The target is 5-hydroxyisourate hydrolase from the Terrabacteria group.

Target sequence: MADGRPTISTHVLDLATGDPAVGVDVALFRLADDGTPELVSELQTDDDGRIRDLLDGDELSPGEYQLAFDVGGYADEPDAFFQSAALALRISDAGRSYHVPLLLSPYGMSTYRGS

Starting binder sequence: NLDEDTFTARIVKTRNPDTGRPVYEPTFTAYNAEDGATVFVVVRLEGISEAEALRRQRSISRHFAEDFFEPRQ

Structure prediction before any mutation:
Amino acid sequence: MADGRPTISTHVLDLATGDPAVGVDVALFRLADDGTPELVSELQTDDDGRIRDLLDGDELSPGEYQLAFDVGGYADEPDAFFQSAALALRISDAGRSYHVPLLLSPYGMSTYRGS
Amino acid sequence: NLDEDTFTARIVKTRNPDTGRPVYEPTFTAYNAEDGATVFVVVRLEGISEAEALRRQRSISRHFAEDFFEPRQ
């Protein structure tokens, strides 16, 4: 266990290049009781295509989260088809970490919960 | 065996019917025995060498497997 604190992480893999997607902007929001998204963090994937702690040092709490990827900014092409991807996550067990990778290609995306 | 994690990676080579150029399609099938999840991914690569297509397949396989399977131990 790397840091002992449960968190949310991601890993963006660029399927067109076969390499991690470096410098992808990713925002994490937590929904308030009235459903309003409140920004938790806005970070970039590192040289390995990862964000290891989307809570940015804060404690994980149960709740509804939104995870948004600025794939258009990463592609940096005027004709890029995908501009963003957003995932709604429900976290009820705050005693564990959640890894949510994104597999990215020009005309396809896949995501799943990592183990 | 449905009681064990599995991961199969293959590359399919075809040709673009309009240009005659090679098309490489790495494919990946993964099964996580803990939750019964299956993922199937196909990537379509054109305009690159076979050696580069194989390099990308291996890189994708490594990164995906790191994320999809829990560390054992």
């Amino acid at each position: 266990m790397a840091d002992g604190r449960p968190t949310i992480s991601t890993h963006v893999l660029d399927l067109a290049t076969g390499d991690p997607a470096v410098g992808v902007d990713v925002a994490l929001f937590r929904l308030a009781d009235d459903g309003t998204p409140e920004l938790v963090s806005e970070l970039q994937t590192d040289d390995d295509g990862r964000i290891r702690d989307l809570l940015d040092g804060d404690e994980l709490s149960p709740g509804e989260y939104q995870l948004a990827f600025d794939v258009g900014g990463y592609a940096d092409e005027p004709d890029a088809f995908f501009q963003s991807a957003a995932l709604a996550l429900r976290i009820s067990d705050a005693g564990r970490s959640y890894h949510v990778p994104l597999l990215l290609s020009p005309y396809g995306m896949s995501t799943y919960r990592g183990s | 065996n449905l009681d064990e994690d599995t991961f199969t990676a293959r590359i399919v080579k075809t040709r673009n019917p309009d240009t005659g150029r090679p098309v490489y399609e790495p494919t990946f099938t993964a099964y996580n025995a803990e939750d019964g999840a299956t993922v199937f991914v196909v990537v379509r690569l054109e305009g690159i060498s076979e050696a580069e297509a194989l390099r990308r397949q291996r890189s994708i396989s490594r990164h995906f497997a790191e994320d999809f399977f829990e560390p054992r131990q």

Every binding verdict here comes from a predicted interface, so structures and outcomes alike are computed rather than measured.

What does N32R do on the binder's second strand?

Prediction: The candidate comes out far ahead. Asn32 hydrogen-bonds to target Ser115, whereas arginine bonds to the backbone of target Arg113. Its longer reach probably suits this terminal loop. N32R joins the parent sequence, the best design so far.

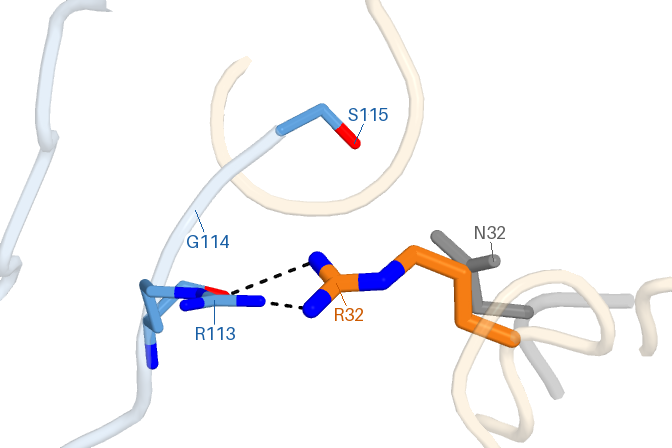
N32R near target Arg113 and Ser115, with the old side chain gray, the new one orange and target residues blue. These views use one predicted model apiece and draw its polar contacts as dashes; the discussion ignores those that don't recur across predictions.

How does D67N+R72D fare?

Prediction: It binds more weakly in the model. On the binder's helix, Asn67 trades aspartate's salt bridge with target Arg50 for a hydrogen bond and loses the bond to target His11. Binder loop residue 72 leaves target His99 and Ser115 for Met1. Either mutation could be responsible.

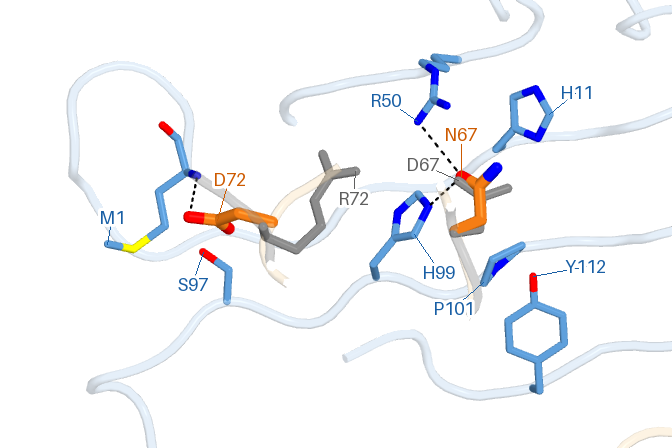
D67N+R72D with target Met1, His11, Arg50 and His99.

What about L45F+I60K, on the third strand and the helix?

Prediction: Modelled affinity is much lower, and no reliable pose emerges. In the parent sequence, Leu45 rests against target Ala16, and Ile60 against target Leu15 and Gly18. Placing a charge in that greasy patch may be costly, though the bulkier phenylalanine could contribute.

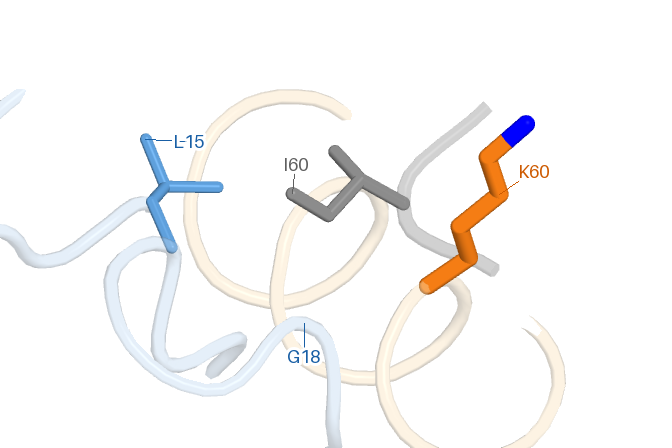
I60K laid onto the parent sequence's pose, beside target Leu15 and Gly18.

How does the helix take to R56Y+I60F?

Prediction: This candidate comes out behind. Arg56 hydrogen-bonds to the target backbone at Ala16 and Thr17, while tyrosine bonds at Leu15 instead. Phe60 reaches target Leu13 and Leu103, but binder Val43 and Phe64 lose contact with target Leu15 and Leu103, respectively. The new rings may displace their neighbors.

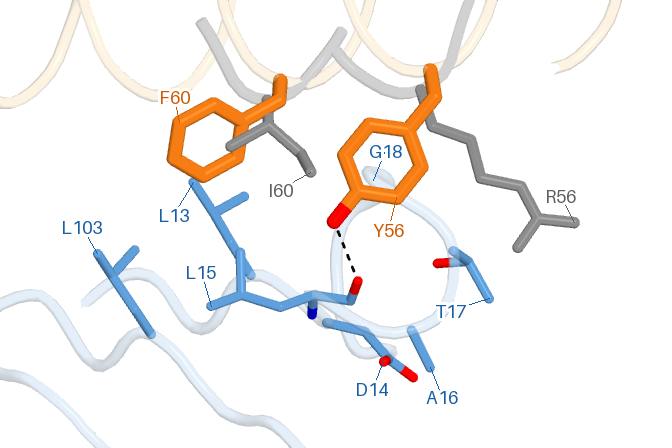
R56Y+I60F with target Leu13 through Gly18 and Leu103.

What happens with R56S+E70T?

Prediction: Binding is far less likely, by the model, which cannot place the binder with confidence. Serine is probably too short to replace Arg56's bonds to the target backbone. Glu70, in a binder loop, only grazes target Ser115, making its mutation the less obvious suspect.

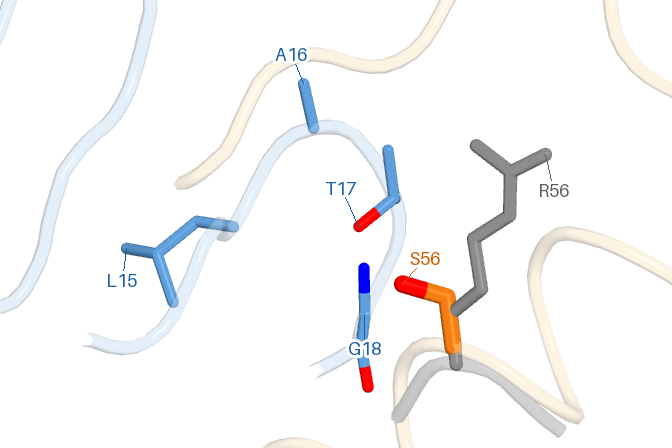
R56S beside target Leu15 through Gly18.

Where does the helix pair S61A+H63T land?

Prediction: It lands far behind, without a dependable pose. Ser61 has no lasting target contact, but His63 nestles against target His11, Leu13 and Pro20. A small, branched threonine probably cannot fill the ring's space, although the two mutations are not tested separately.

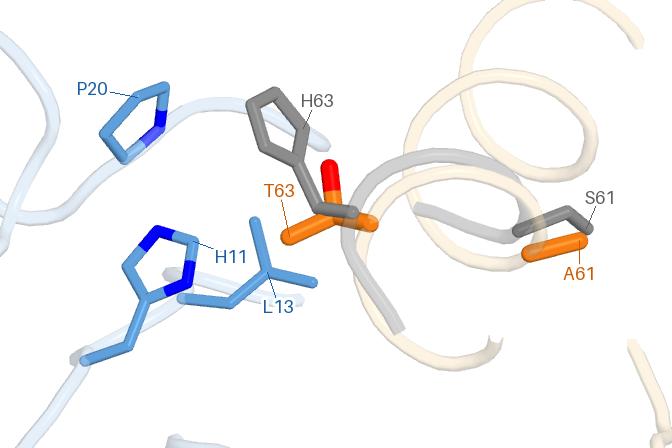
S61A+H63T with target His11, Leu13 and Pro20.

What does R56K do on its own?

Prediction: Computed affinity is lower. Lysine keeps the backbone bond to target Thr17 and forms a salt bridge with target Asp19, but loses the Ala16 bond. Meanwhile, binder Arg55 lets go of target Thr17 and Asp19, and binder Ser59 of target Gly18. Despite some new packing nearby, positive charge alone seems unable to replace arginine's several hydrogen-bond donors.

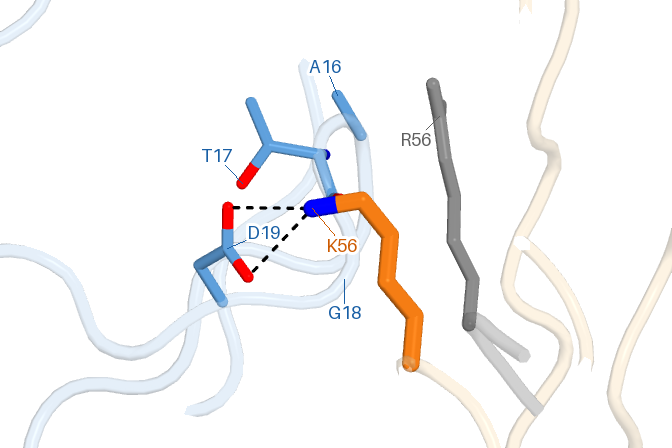
R56K beside target Ala16 through Asp19.

How does D67N+R72G compare with the parent sequence?

Prediction: It is expected to bind more weakly. Asn67 retains aspartate's partners, but the salt bridge to target Arg50 again becomes a hydrogen bond. Gly72 gives up packing against target His99 and only brushes Ser115. The lost charge pairing, the lost packing or both could explain this.

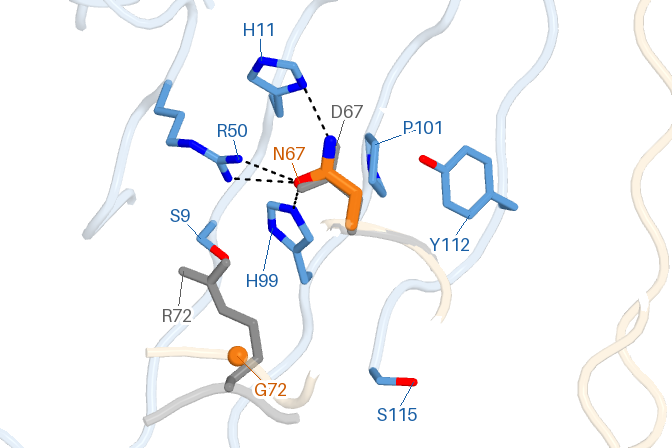
D67N+R72G with target His11, Arg50, His99 and Ser115.

What comes of R56L?

Prediction: The candidate falls far behind, with no trustworthy pose. Leucine's side chain cannot hydrogen-bond to the backbone of target Ala16 or Thr17. Lysine and tyrosine each bond to that loop and cost less, suggesting that this position needs a long donor.

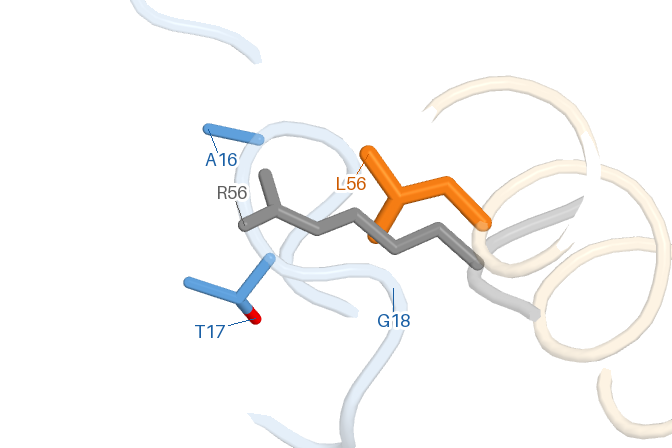
R56L beside target Ala16, Thr17 and Gly18.

What is the effect of N1H+F69N?

Prediction: Modelled affinity is far lower. The contacts do not explain the size of the drop: before and after, the binder's first residue has no stable partner and its helix residue 69 merely skims target Ser115. Elsewhere, binder Phe64 loses target Leu103, while binder Ile60 gains target Leu13.

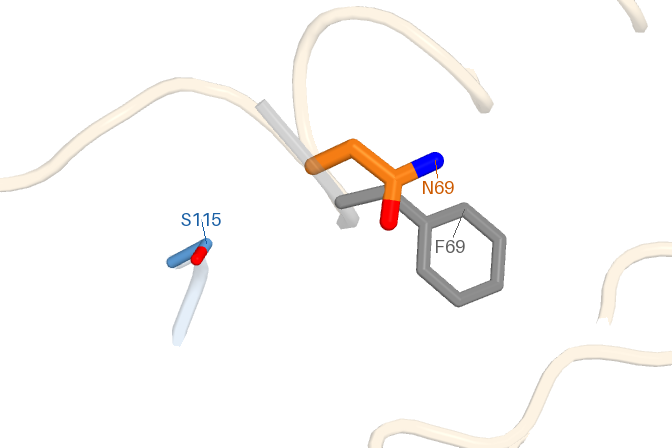
F69N near target Ser115.

How does D67I+R72K turn out?

Prediction: It is much less likely to bind, by the model, and finds no convincing pose. Lysine preserves the charge at binder position 72, but isoleucine cannot reproduce Asp67's hydrogen bonds to target His11 and His99 or its salt bridge with Arg50. A nonpolar group in this polar site is the likelier cause.

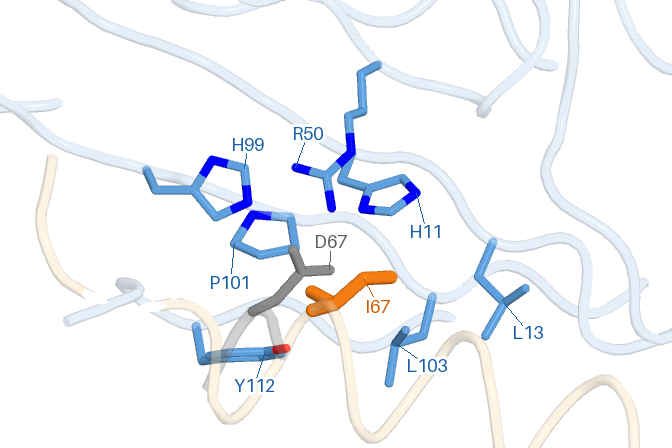
D67I among target His11, Arg50, His99 and Tyr112.

What follows from R56Y+R72H?

Prediction: The pair comes out behind. His72 removes a like-charge encounter with target Arg50 and hydrogen-bonds to both it and target His99. However, Tyr56 again bonds to target Leu15 in place of Ala16 and Thr17, and binder Val43 and Phe64 again lose packing. That recurrence points toward the tyrosine.

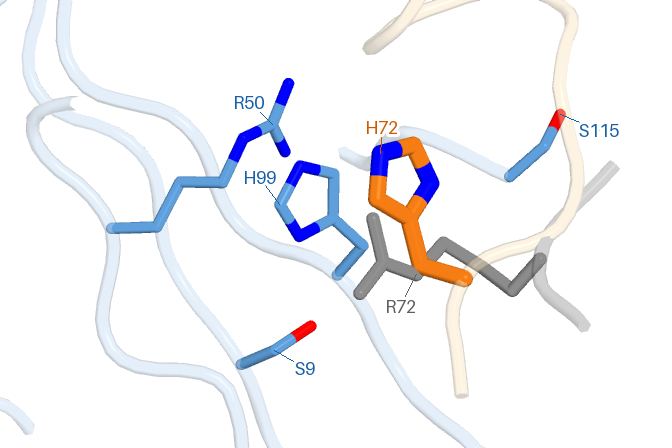
R72H with target Arg50, His99 and Ser115.

What about F64L+E70G?

Prediction: This candidate binds more tightly in the model. On the helix, Leu64 keeps phenylalanine's contact with target Tyr112 but not Leu103, while Gly70 still only grazes target Ser115. Binder Ile60 gains target Leu13, and binder Arg72 loses target His99. These shifts offer no clear explanation, and neither mutation can be credited alone. Both enter the parent sequence.

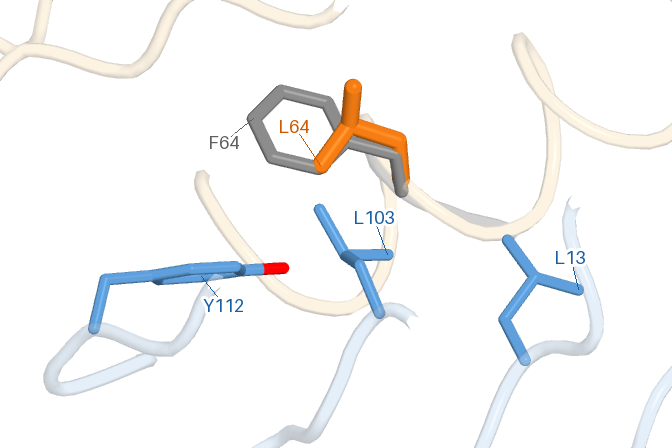
F64L with target Leu13, Leu103 and Tyr112.

How does V43M+E52M fare?

Prediction: Computed affinity is much lower. On the third strand, Met43 touches target Leu15 as valine does, while helix residue 52 loses a faint contact with target Thr17. Binder Arg55 also loses its bonds to target Thr17 and Asp19. Perhaps Glu52, about a turn away, helps position that arginine.

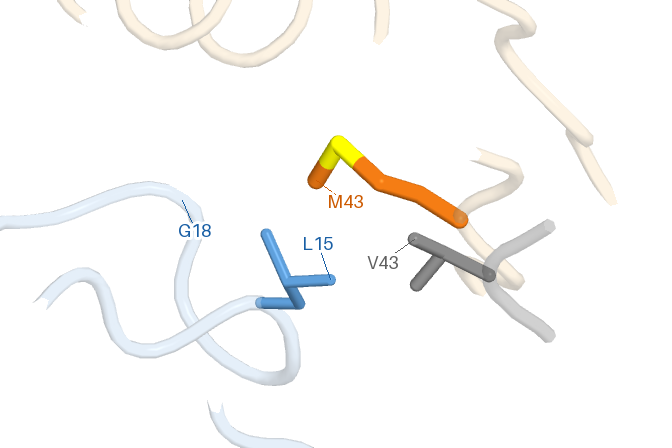
V43M beside target Leu15 and Gly18.

What happens with L45Y+E66D?

Prediction: The candidate comes out far ahead. Leu45 now makes only glancing contact, whereas tyrosine lies against target Ala16 and hydrogen-bonds to the backbone of target Leu15. On the helix, the shorter Asp66 gives up a salt bridge to target Arg50. Binder Asp35 gains one with target Arg113, and binder Asp67 settles against target Tyr112. Tyrosine's reach and hydroxyl plausibly help, though its effect is not isolated. Both mutations are kept.

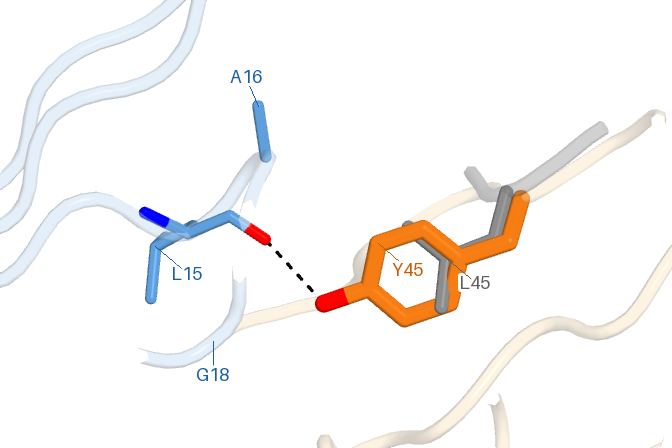
L45Y beside target Leu15, Ala16 and Gly18.

Where does S59K+D67T land?

Prediction: It is expected to bind far more weakly. Thr67 bonds to target Tyr112 but lacks aspartate's polar links to target His11, His99 and Arg50. Lys59 engages target Thr17 and Asp19 just as binder Arg55 loses them, so it seems to take over existing interactions rather than add any.

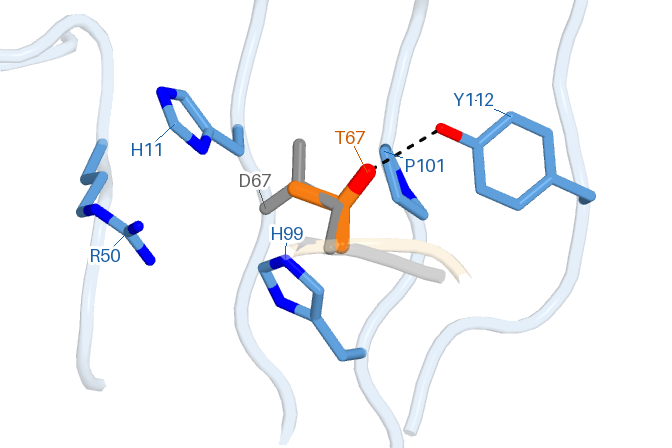
D67T among target His11, Arg50, His99 and Tyr112.

The best design overall carries N32R+L45Y+F64L+E66D+E70G. Its interface is confidently modelled, and it is predicted to bind much more tightly than the start.

Final binder sequence: NLDEDTFTARIVKTRNPDTGRPVYEPTFTAYRAEDGATVFVVVRYEGISEAEALRRQRSISRHLADDFFGPRQ

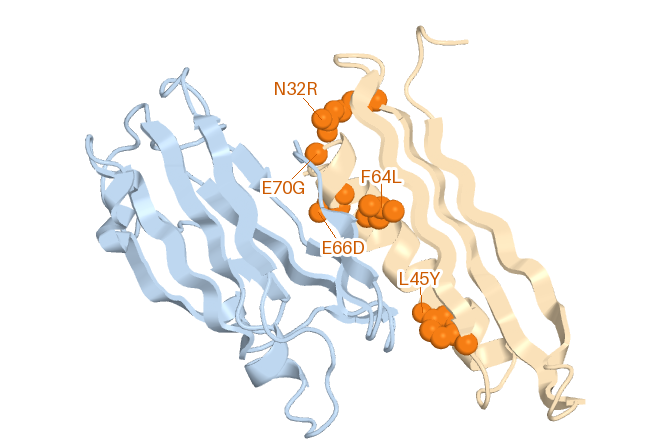
The final complex, with the target pale blue, the binder pale orange and side chains that differ from the start as orange spheres.

The predictions favor long side chains that hydrogen-bond to the backbone of the target's loops: binder Arg32 to target Arg113, and binder Tyr45, Arg55 and Arg56 to the target's Leu15 to Thr17 stretch, with small Ser59 alongside. They also favor Asp67 on the binder, facing target His11, Arg50 and His99, as every candidate replacing it falls behind. Packing comes from binder Val43 and Ile60 against target Leu15, the binder's His63 ring against target His11, Leu13 and Pro20, and binder Leu64 and Phe68 against target Tyr112.

The predictions argue against replacing binder Arg56, even with lysine. On the less direct evidence of paired mutations, they also discourage lysine at binder positions 59 and 60, shrinking His63, and disturbing Glu52 or Phe69, however little those two touch the target.